Q: The target is a thermonuclease family protein from Oricola cellulosilytica, possibly a single domain of it, and the binder is a nanobody.

Target sequence: MPVCGSGRRFNCVVDGDTLWVDGEKIRVANIDAPEVRGRCGRESVLAAEATRRLGHLLDRKPISIRALGSDRFGRTLAVVATPDGDVGEALVRQQLAVRWRGRREPASTLCAG

Starting nanobody: QVQLVESGGGSVQAGGSLRLSCAASGVISSIVTVGWFRQAPGKQREFVAAIISSSSVTYYADSVKGRFTITRDNAKNTMYLQMDSLKPEDTAVYYCNAFRRTEYGTVYDYWGQGTQVTVSS

Predicted complex (target, then binder):
Amino acid sequence: MPVCGSGRRFNCVVDGDTLWVDGEKIRVANIDAPEVRGRCGRESVLAAEATRRLGHLLDRKPISIRALGSDRFGRTLAVVATPDGDVGEALVRQQLAVRWRGRREPASTLCAG
Amino acid sequence: QVQLVESGGGSVQAGGSLRLSCAASGVISSIVTVGWFRQAPGKQREFVAAIISSSSVTYYADSVKGRFTITRDNAKNTMYLQMDSLKPEDTAVYYCNAFRRTEYGTVYDYWGQGTQVTVSS
Repeated sequence: MPVCGSGRRFNCVVDGDTLWVDGEKIRVANIDAPEVRGRCGRESVLAAEATRRLGHLLDRKPISIRALGSDRFGRTLAVVATPDGDVGEALVRQQLAVRWRGRREPASTLCAG
Repeated sequence: QVQLVESGGGSVQAGGSLRLSCAASGVISSIVTVGWFRQAPGKQREFVAAIISSSSVTYYADSVKGRFTITRDNAKNTMYLQMDSLKPEDTAVYYCNAFRRTEYGTVYDYWGQGTQVTVSS
């Protein structure tokens, strides 16, 4: 699945926890991916890799969406899976995202190095 | 425990080249990135380059892109930083780094002791 461009968004990846599937904006449930415009070099590297990896996991595969609700921004909160498994769990397993604990991963932790 | 040892630092005139090495010992199964940071006197440590362990994709700071090349030899547990077209502003202590984190976001950094690079005008 390609990274989103500036045109009409239909099937594309925004970042490591946000994508468009058939014109619907999806937030991958229960994970937090690094911010694309990172607060430091490390965050930017992890964000770029998480985005690339999500696109790869979804490339030319059937996508299942199990909706859990909507967030305050109108995104569908969902478990996203392919025949290879849950993409959110795959990103956490590769340490390209962390489990959602009610807040963004703080810069003081990720960028202290 | 991962232990990292840098080598290859030194003094060179502007426009010159140096190759840094980072030898790793010990084994940790969840390393996300290996890479290089640098610190000039009176400045904060800054990112230079990284390799994603699982994909081998490389990333560079804008200030070094096109001049520096990071590579890895998995058989020797060694990574390298080829530094070409060196400038005085590249003068710093260079640190190799290995990075991992838990699924809940606890960060682990492993640092070498650093190697000095000095680029004279």

How does the starting design sit on the target?

A: Every structure and outcome here is a computational prediction, not an assay result. Numbering is sequential along each chain, with no antibody scheme applied.

The nanobody's CDR2 lies against a target helix, where its Tyr59 packs against Val45, Ala48 and Glu49. Both Tyr59 and binder Ser55 hydrogen-bond to that glutamate. CDR1 meets target Gln95. In CDR3, Phe99 rests on target Arg42 and Leu46, while Arg101, Glu103 and Tyr104 follow the target loop running from Gln95 to the target's own Arg101.

Q: Will Val32Leu, in CDR1, let the binder engage the target more strongly?

A: Yes, it is predicted to bind more strongly. Valine touches only target Gln95, whereas the longer leucine also reaches Leu46, plausibly covering more hydrophobic surface. Binder Arg101 also picks up target Leu110. This mutant becomes the parent, the design on which further changes are made.

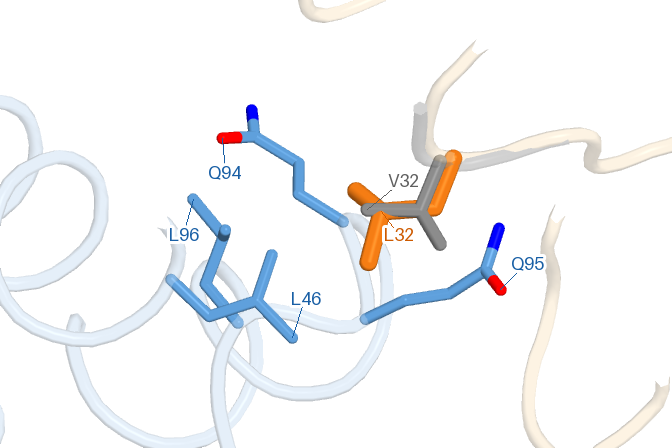
Val32Leu is shown with target Leu46, Gln94, Gln95 and Leu96, with the old side chain gray, the new one orange and target residues blue. Dashes in these pictures mark polar contacts in a single prediction; a bond that most other predictions lack is treated as absent in the text.

Q: Does Tyr59Ser/Phe99Asp undermine what the parent already does well?

A: Yes, predicted binding falls sharply, and no reliable pose emerges. The changes remove the CDR2 ring lying along target Val45, Ala48 and Glu49 and the CDR3 ring against Arg42 and Leu46. Small polar side chains probably cannot replace that packing, though the two effects cannot be separated.

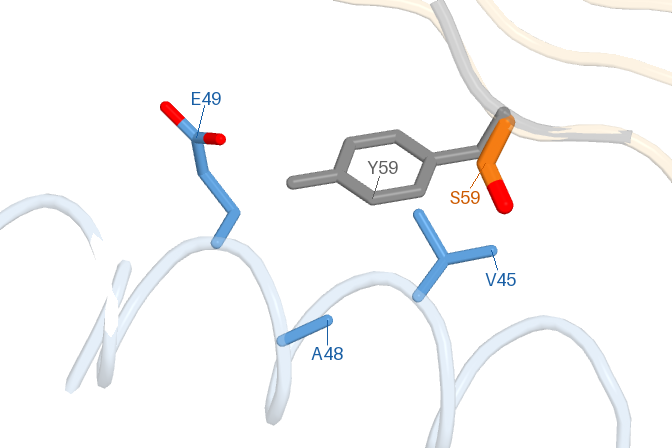
Tyr59Ser is overlaid on the parent's pose beside target Val45, Ala48 and Glu49.

Q: Would the binder bind better or worse after Ser55Pro/Arg100Lys?

A: Worse, by the prediction, so the parent stays. Proline at 55 trades serine's hydrogen bond to target Glu49 for contact with Arg53, and binder Val57 loses target Arg52. In CDR3, either side chain at 100 only grazes target Gln95. The missing hydroxyl is a plausible cause, but it is not isolated.

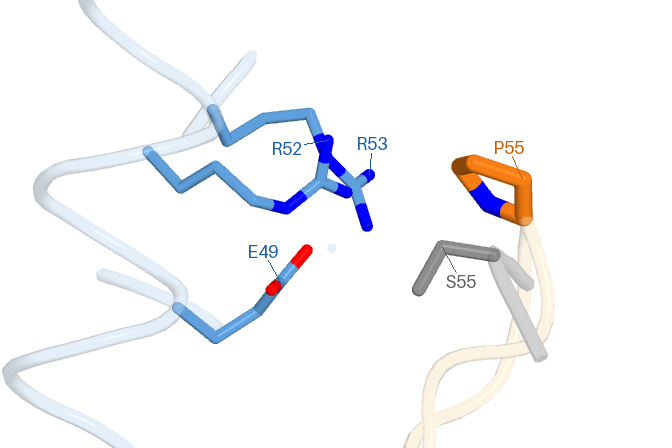
Ser55Pro is shown with target Glu49, Arg52 and Arg53.

Q: Rank the CDR3 change Arg101Trp against the parent: which binds more strongly?

A: Neither; they look equivalent as modelled, and arginine stays. Tryptophan preserves the hydrogen bonds to target Gln95 and the packing against Val98 and Leu110, and adds Pro34 and Leu46. The contacts do not explain why that extra packing brings no gain.

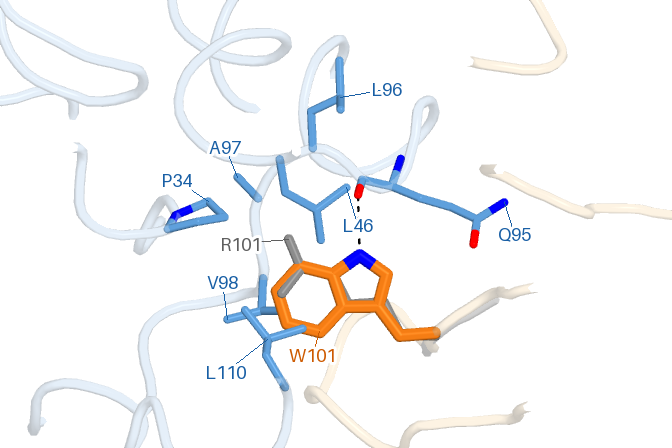
Arg101Trp is shown among target Pro34, Leu46, Gln95, Val98 and Leu110.

Q: Will Phe99Ile/Tyr104Pro strengthen the binder's hold?

A: No, it is predicted to be far weaker, with no dependable placement on the target. CDR3 gives up one ring against target Arg42 and Leu46 and another against target Arg99 and Arg101. Proline could also distort the loop, but either change might be responsible.

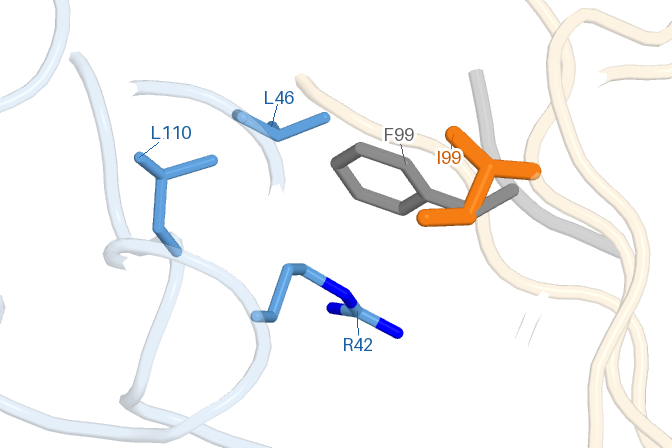
Phe99Ile is laid onto the parent's pose near target Arg42, Leu46 and Leu110.

Q: Does Phe99Leu on its own undermine the parent?

A: Yes, severely, in the prediction. Leucine ends up against target Arg66, away from phenylalanine's partners Arg42 and Leu46, which suggests a different pose. Binder Arg101 also loses target Val98, Leu110 and its hydrogen bond to the Gln95 backbone. In this parent, hydrophobic character alone seems insufficient at 99.

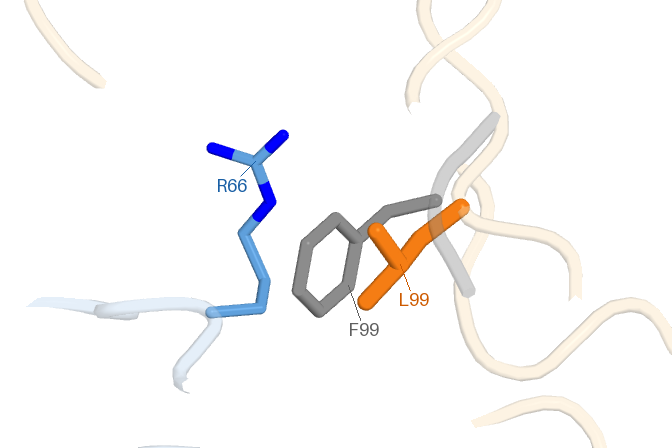
Phe99Leu is shown by target Arg66, with the parent laid onto the mutant's pose.

Q: Would binding be better or worse after Val107Gly, in CDR3?

A: Better, as computed, and this becomes the parent. Valine presses against target Thr109, which glycine hardly reaches. Elsewhere, binder Phe37 gains target Ala112, binder Phe99 exchanges Leu46 for Thr109, and binder Arg101 exchanges Leu110 for Glu105. Removing the side chain may let the surrounding residues settle more favorably.

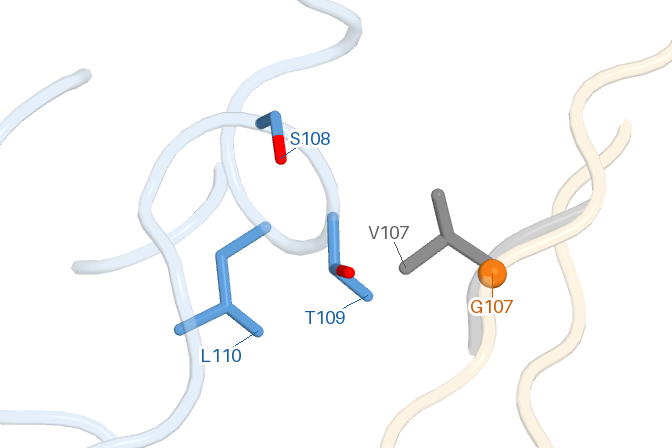
Val107Gly is shown with target Ser108, Thr109 and Leu110.

Q: Which binds more strongly, Val57Ser or the parent?

A: Neither is predicted to have the edge, so valine stays. In this parent, that CDR2 valine only skims target Glu49, while serine hydrogen-bonds to Glu49 and Arg52. Such bonds may do little more than replace those the same groups make with water.

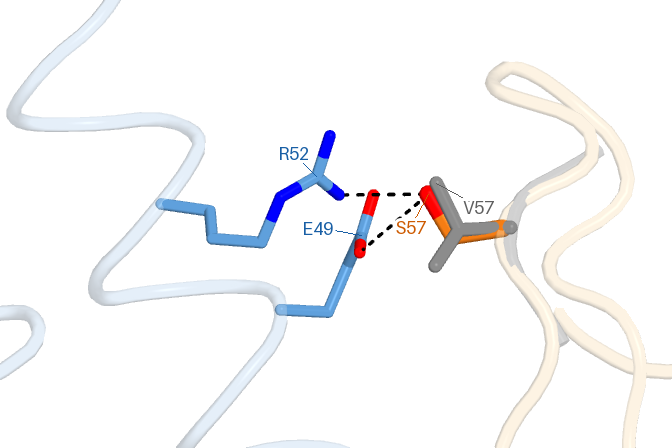
Val57Ser is shown beside target Glu49 and Arg52.

Q: Will Ile31Leu let the binder engage more strongly?

A: No, expected binding is about the same, and the change is not kept. Both side chains at this CDR1 position merely brush target Gln95, so the altered branching probably has little to act on.

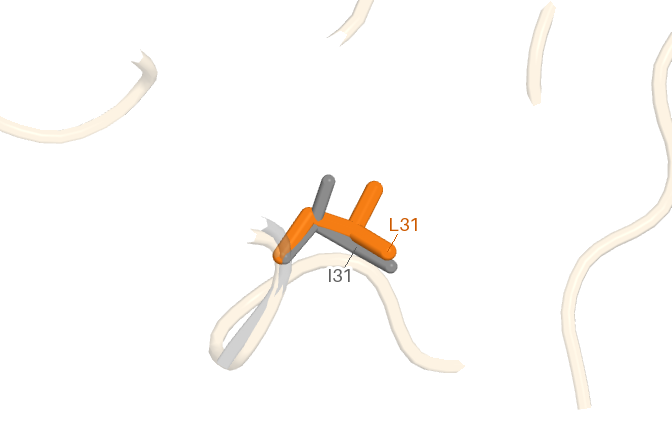
Ile31Leu is shown with no target residue near enough to draw.

Q: Does Tyr104Asp undermine the parent's hold?

A: Yes, the predicted loss is large. Tyrosine lies against target Arg99 and Arg101; aspartate gives up that packing and forms a salt bridge and a backbone hydrogen bond with the latter. The binder's own Arg101 also loses target Val98 and its bond to the Gln95 backbone. These target arginines seem better served by a broad ring than by an opposite charge at 104.

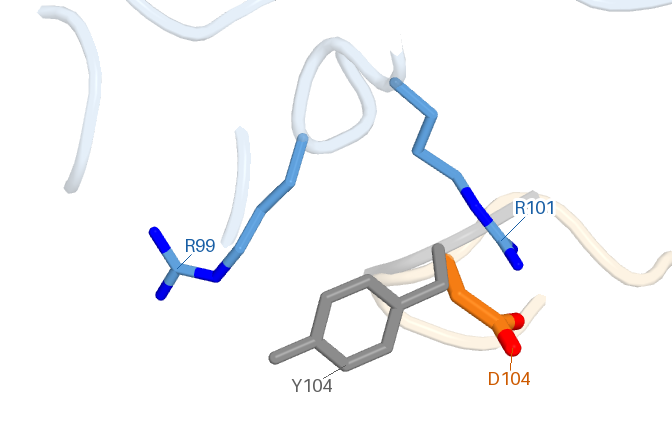
Tyr104Asp is shown with target Arg99 and Arg101.

Q: Would the binder do better or worse with Ser30Glu?

A: Neither; predicted binding is similar, and serine stays. This CDR1 residue hydrogen-bonds to target Gln95 through its backbone, and glutamate keeps that bond, which likely explains the indifference.

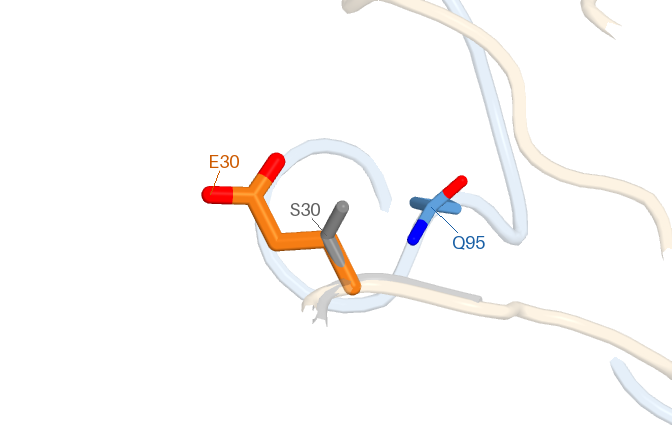
Ser30Glu is shown next to target Gln95.

Q: How does Ser53Leu/Val57Ser, in CDR2, rank against the parent?

A: They are computed to be level, so neither change is kept. Ser57 again replaces a glancing contact with hydrogen bonds to target Glu49 and Arg52. Position 53 makes no lasting contact as either serine or leucine.

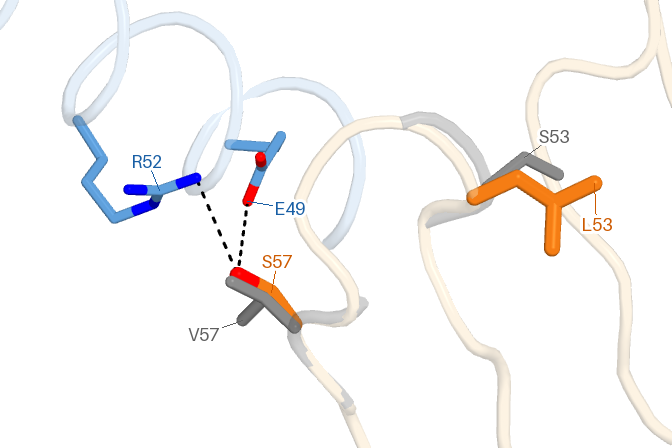
Val57Ser and Ser53Leu are shown with target Glu49 and Arg52.

Q: Will Ile52Phe/Phe99Leu make the binder engage more strongly?

A: No, about as strongly, by the prediction, and the parent stands. In CDR2, Ile52 touches target Glu49, while phenylalanine also covers Val45 and Leu46. Leu99 keeps target Arg42 and swaps Thr109 for Leu46, and binder Leu32 and Arg101 lose some packing. Phe99Leu alone was very damaging in an earlier parent, so the new ring may compensate, although that parent also lacked Gly107.

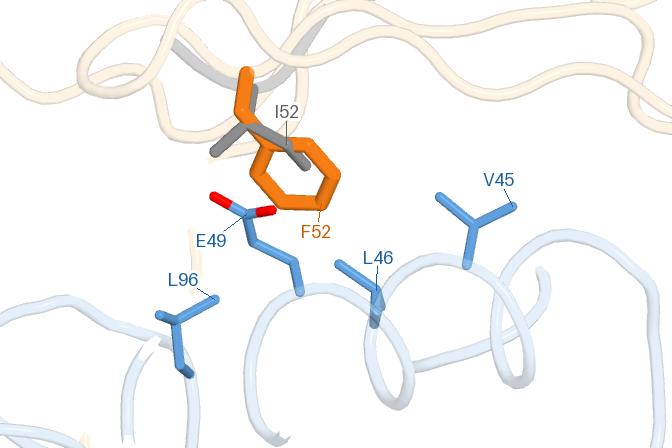
Ile52Phe is shown with target Val45, Leu46, Glu49 and Leu96.

Q: Does Ile31Ser/Ser55Glu undermine what the parent does well?

A: Yes, modelled binding is much weaker. Position 31 loses its faint touch on target Gln95, and Glu55 replaces the hydrogen bond to target Glu49 with salt bridges to Arg52 and Arg53. Those contacts do not explain such a drop. Repulsion from Glu49, or poorer support for CDR1 without isoleucine, could contribute.

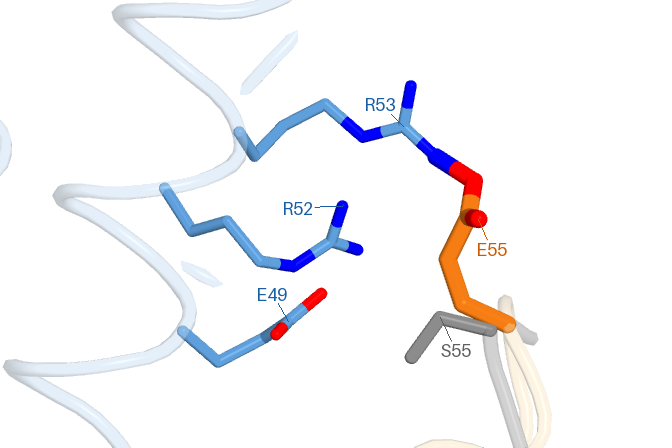
Ser55Glu is shown among target Glu49, Arg52 and Arg53.

Q: Would binding be better or worse after Phe99Ser?

A: Far worse, the prediction says, and the binder has no trustworthy pose. Serine presumably cannot fill the space where the ring meets target Arg42 and Thr109. As a lone change, it points directly to the importance of binder position 99.

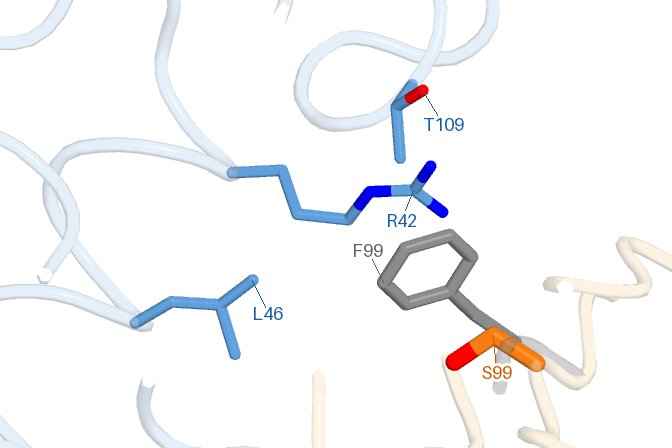
Phe99Ser is superposed on the parent's pose near target Arg42, Leu46 and Thr109.

Q: Rank Ser55Gly/Tyr104Asp against the parent: which is stronger?

A: The parent is predicted to bind more strongly. Gly55 loses the hydrogen bond to target Glu49, and Asp104 scarcely meets target Arg101, where tyrosine packed against both it and Arg99. Contacts along the target helix also shift. The loss is milder than with Tyr104Asp alone, for reasons the contacts leave unclear.

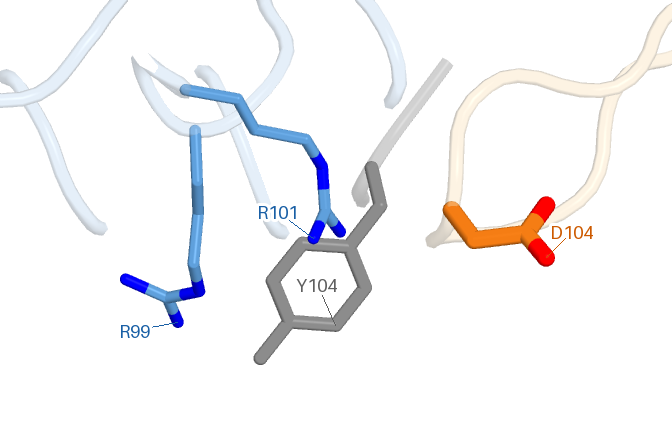
Tyr104Asp is shown beside target Arg99 and Arg101.

Q: Will Ile52Phe/Ser53Leu let the binder engage more strongly?

A: Yes, stronger binding is predicted, and both changes are kept. Phe52 extends isoleucine's contact with target Glu49 to the hydrophobic Val45, Leu46 and Leu96. Binder Phe99 moves from target Thr109 back to Leu46, which binder Leu32 gives up. Position 53 still has no consistent contact, so the ring is the likelier contributor, but neither change appears alone.

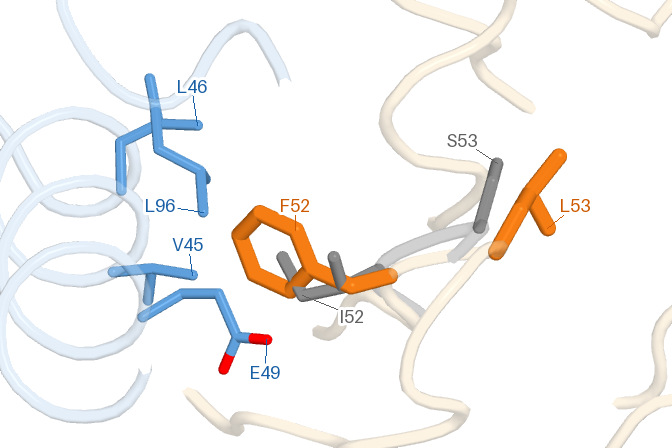
Ile52Phe and Ser53Leu are shown with target Val45, Leu46, Glu49 and Leu96.

Q: Does Gly107Val, which restores the starting residue, undermine this parent?

A: Yes, predicted binding drops greatly, so glycine stays. Valine regains its packing against target Thr109, but binder Phe37 loses target Ala112, Phe47 loses target Arg42, and binder Arg101 returns from Glu105 to Leu110. This partly reverses the shifts seen with Val107Gly, supporting the idea that valine here hinders the fit elsewhere.

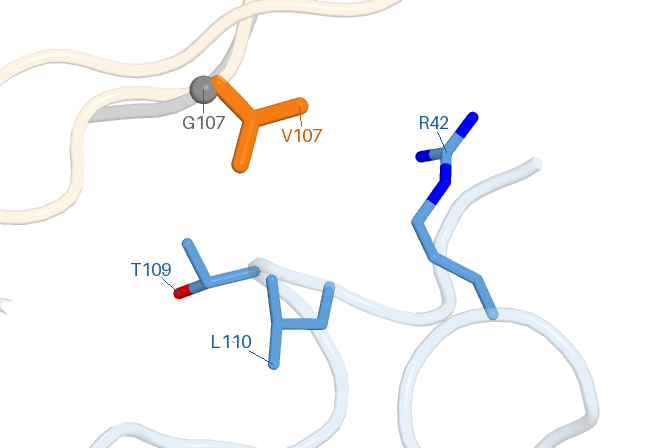
Gly107Val is shown with target Arg42, Thr109 and Leu110.

Q: Which design comes out best overall?

A: Val32Leu/Ile52Phe/Ser53Leu/Val107Gly, which has a confidently modelled interface and is predicted to bind far better than the start.

Final nanobody: QVQLVESGGGSVQAGGSLRLSCAASGVISSILTVGWFRQAPGKQREFVAAIFLSSSVTYYADSVKGRFTITRDNAKNTMYLQMDSLKPEDTAVYYCNAFRRTEYGTGYDYWGQGTQVTVSS

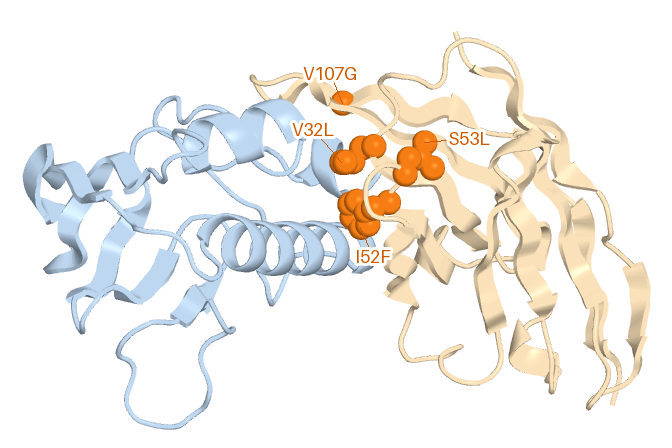
The whole final complex is shown with the target pale blue, the binder pale orange and the side chains that differ from the start as orange spheres.

Q: What does this target want from a binder?

A: The predictions favor aromatic side chains against the target helix from Arg42 to Glu49, supplied by binder Phe52, Tyr59 and Phe99. The evidence is most direct for Phe99, since the others change only in pairs. They also favor a ring at binder 104 against target Arg99 and Arg101, leucine over valine at 32, and glycine at 107. Serine at 55, bonded to target Glu49, looks worth keeping, though it too never changes alone. Binder Glu103 and Asp109 form salt bridges with target Arg99 and Arg42 respectively, but their importance is untested.

The predictions argue against small polar residues at binder 99, aspartate at 104 and valine at 107; leucine at 99 holds up only in the mutant that also carries Phe52 and Gly107. The single changes at binder 30, 31, 57 and 101 make little difference. A new hydrogen bond or salt bridge is no guarantee of better predicted binding here, and the favored designs keep their aromatic packing while leaving CDR3 room to settle.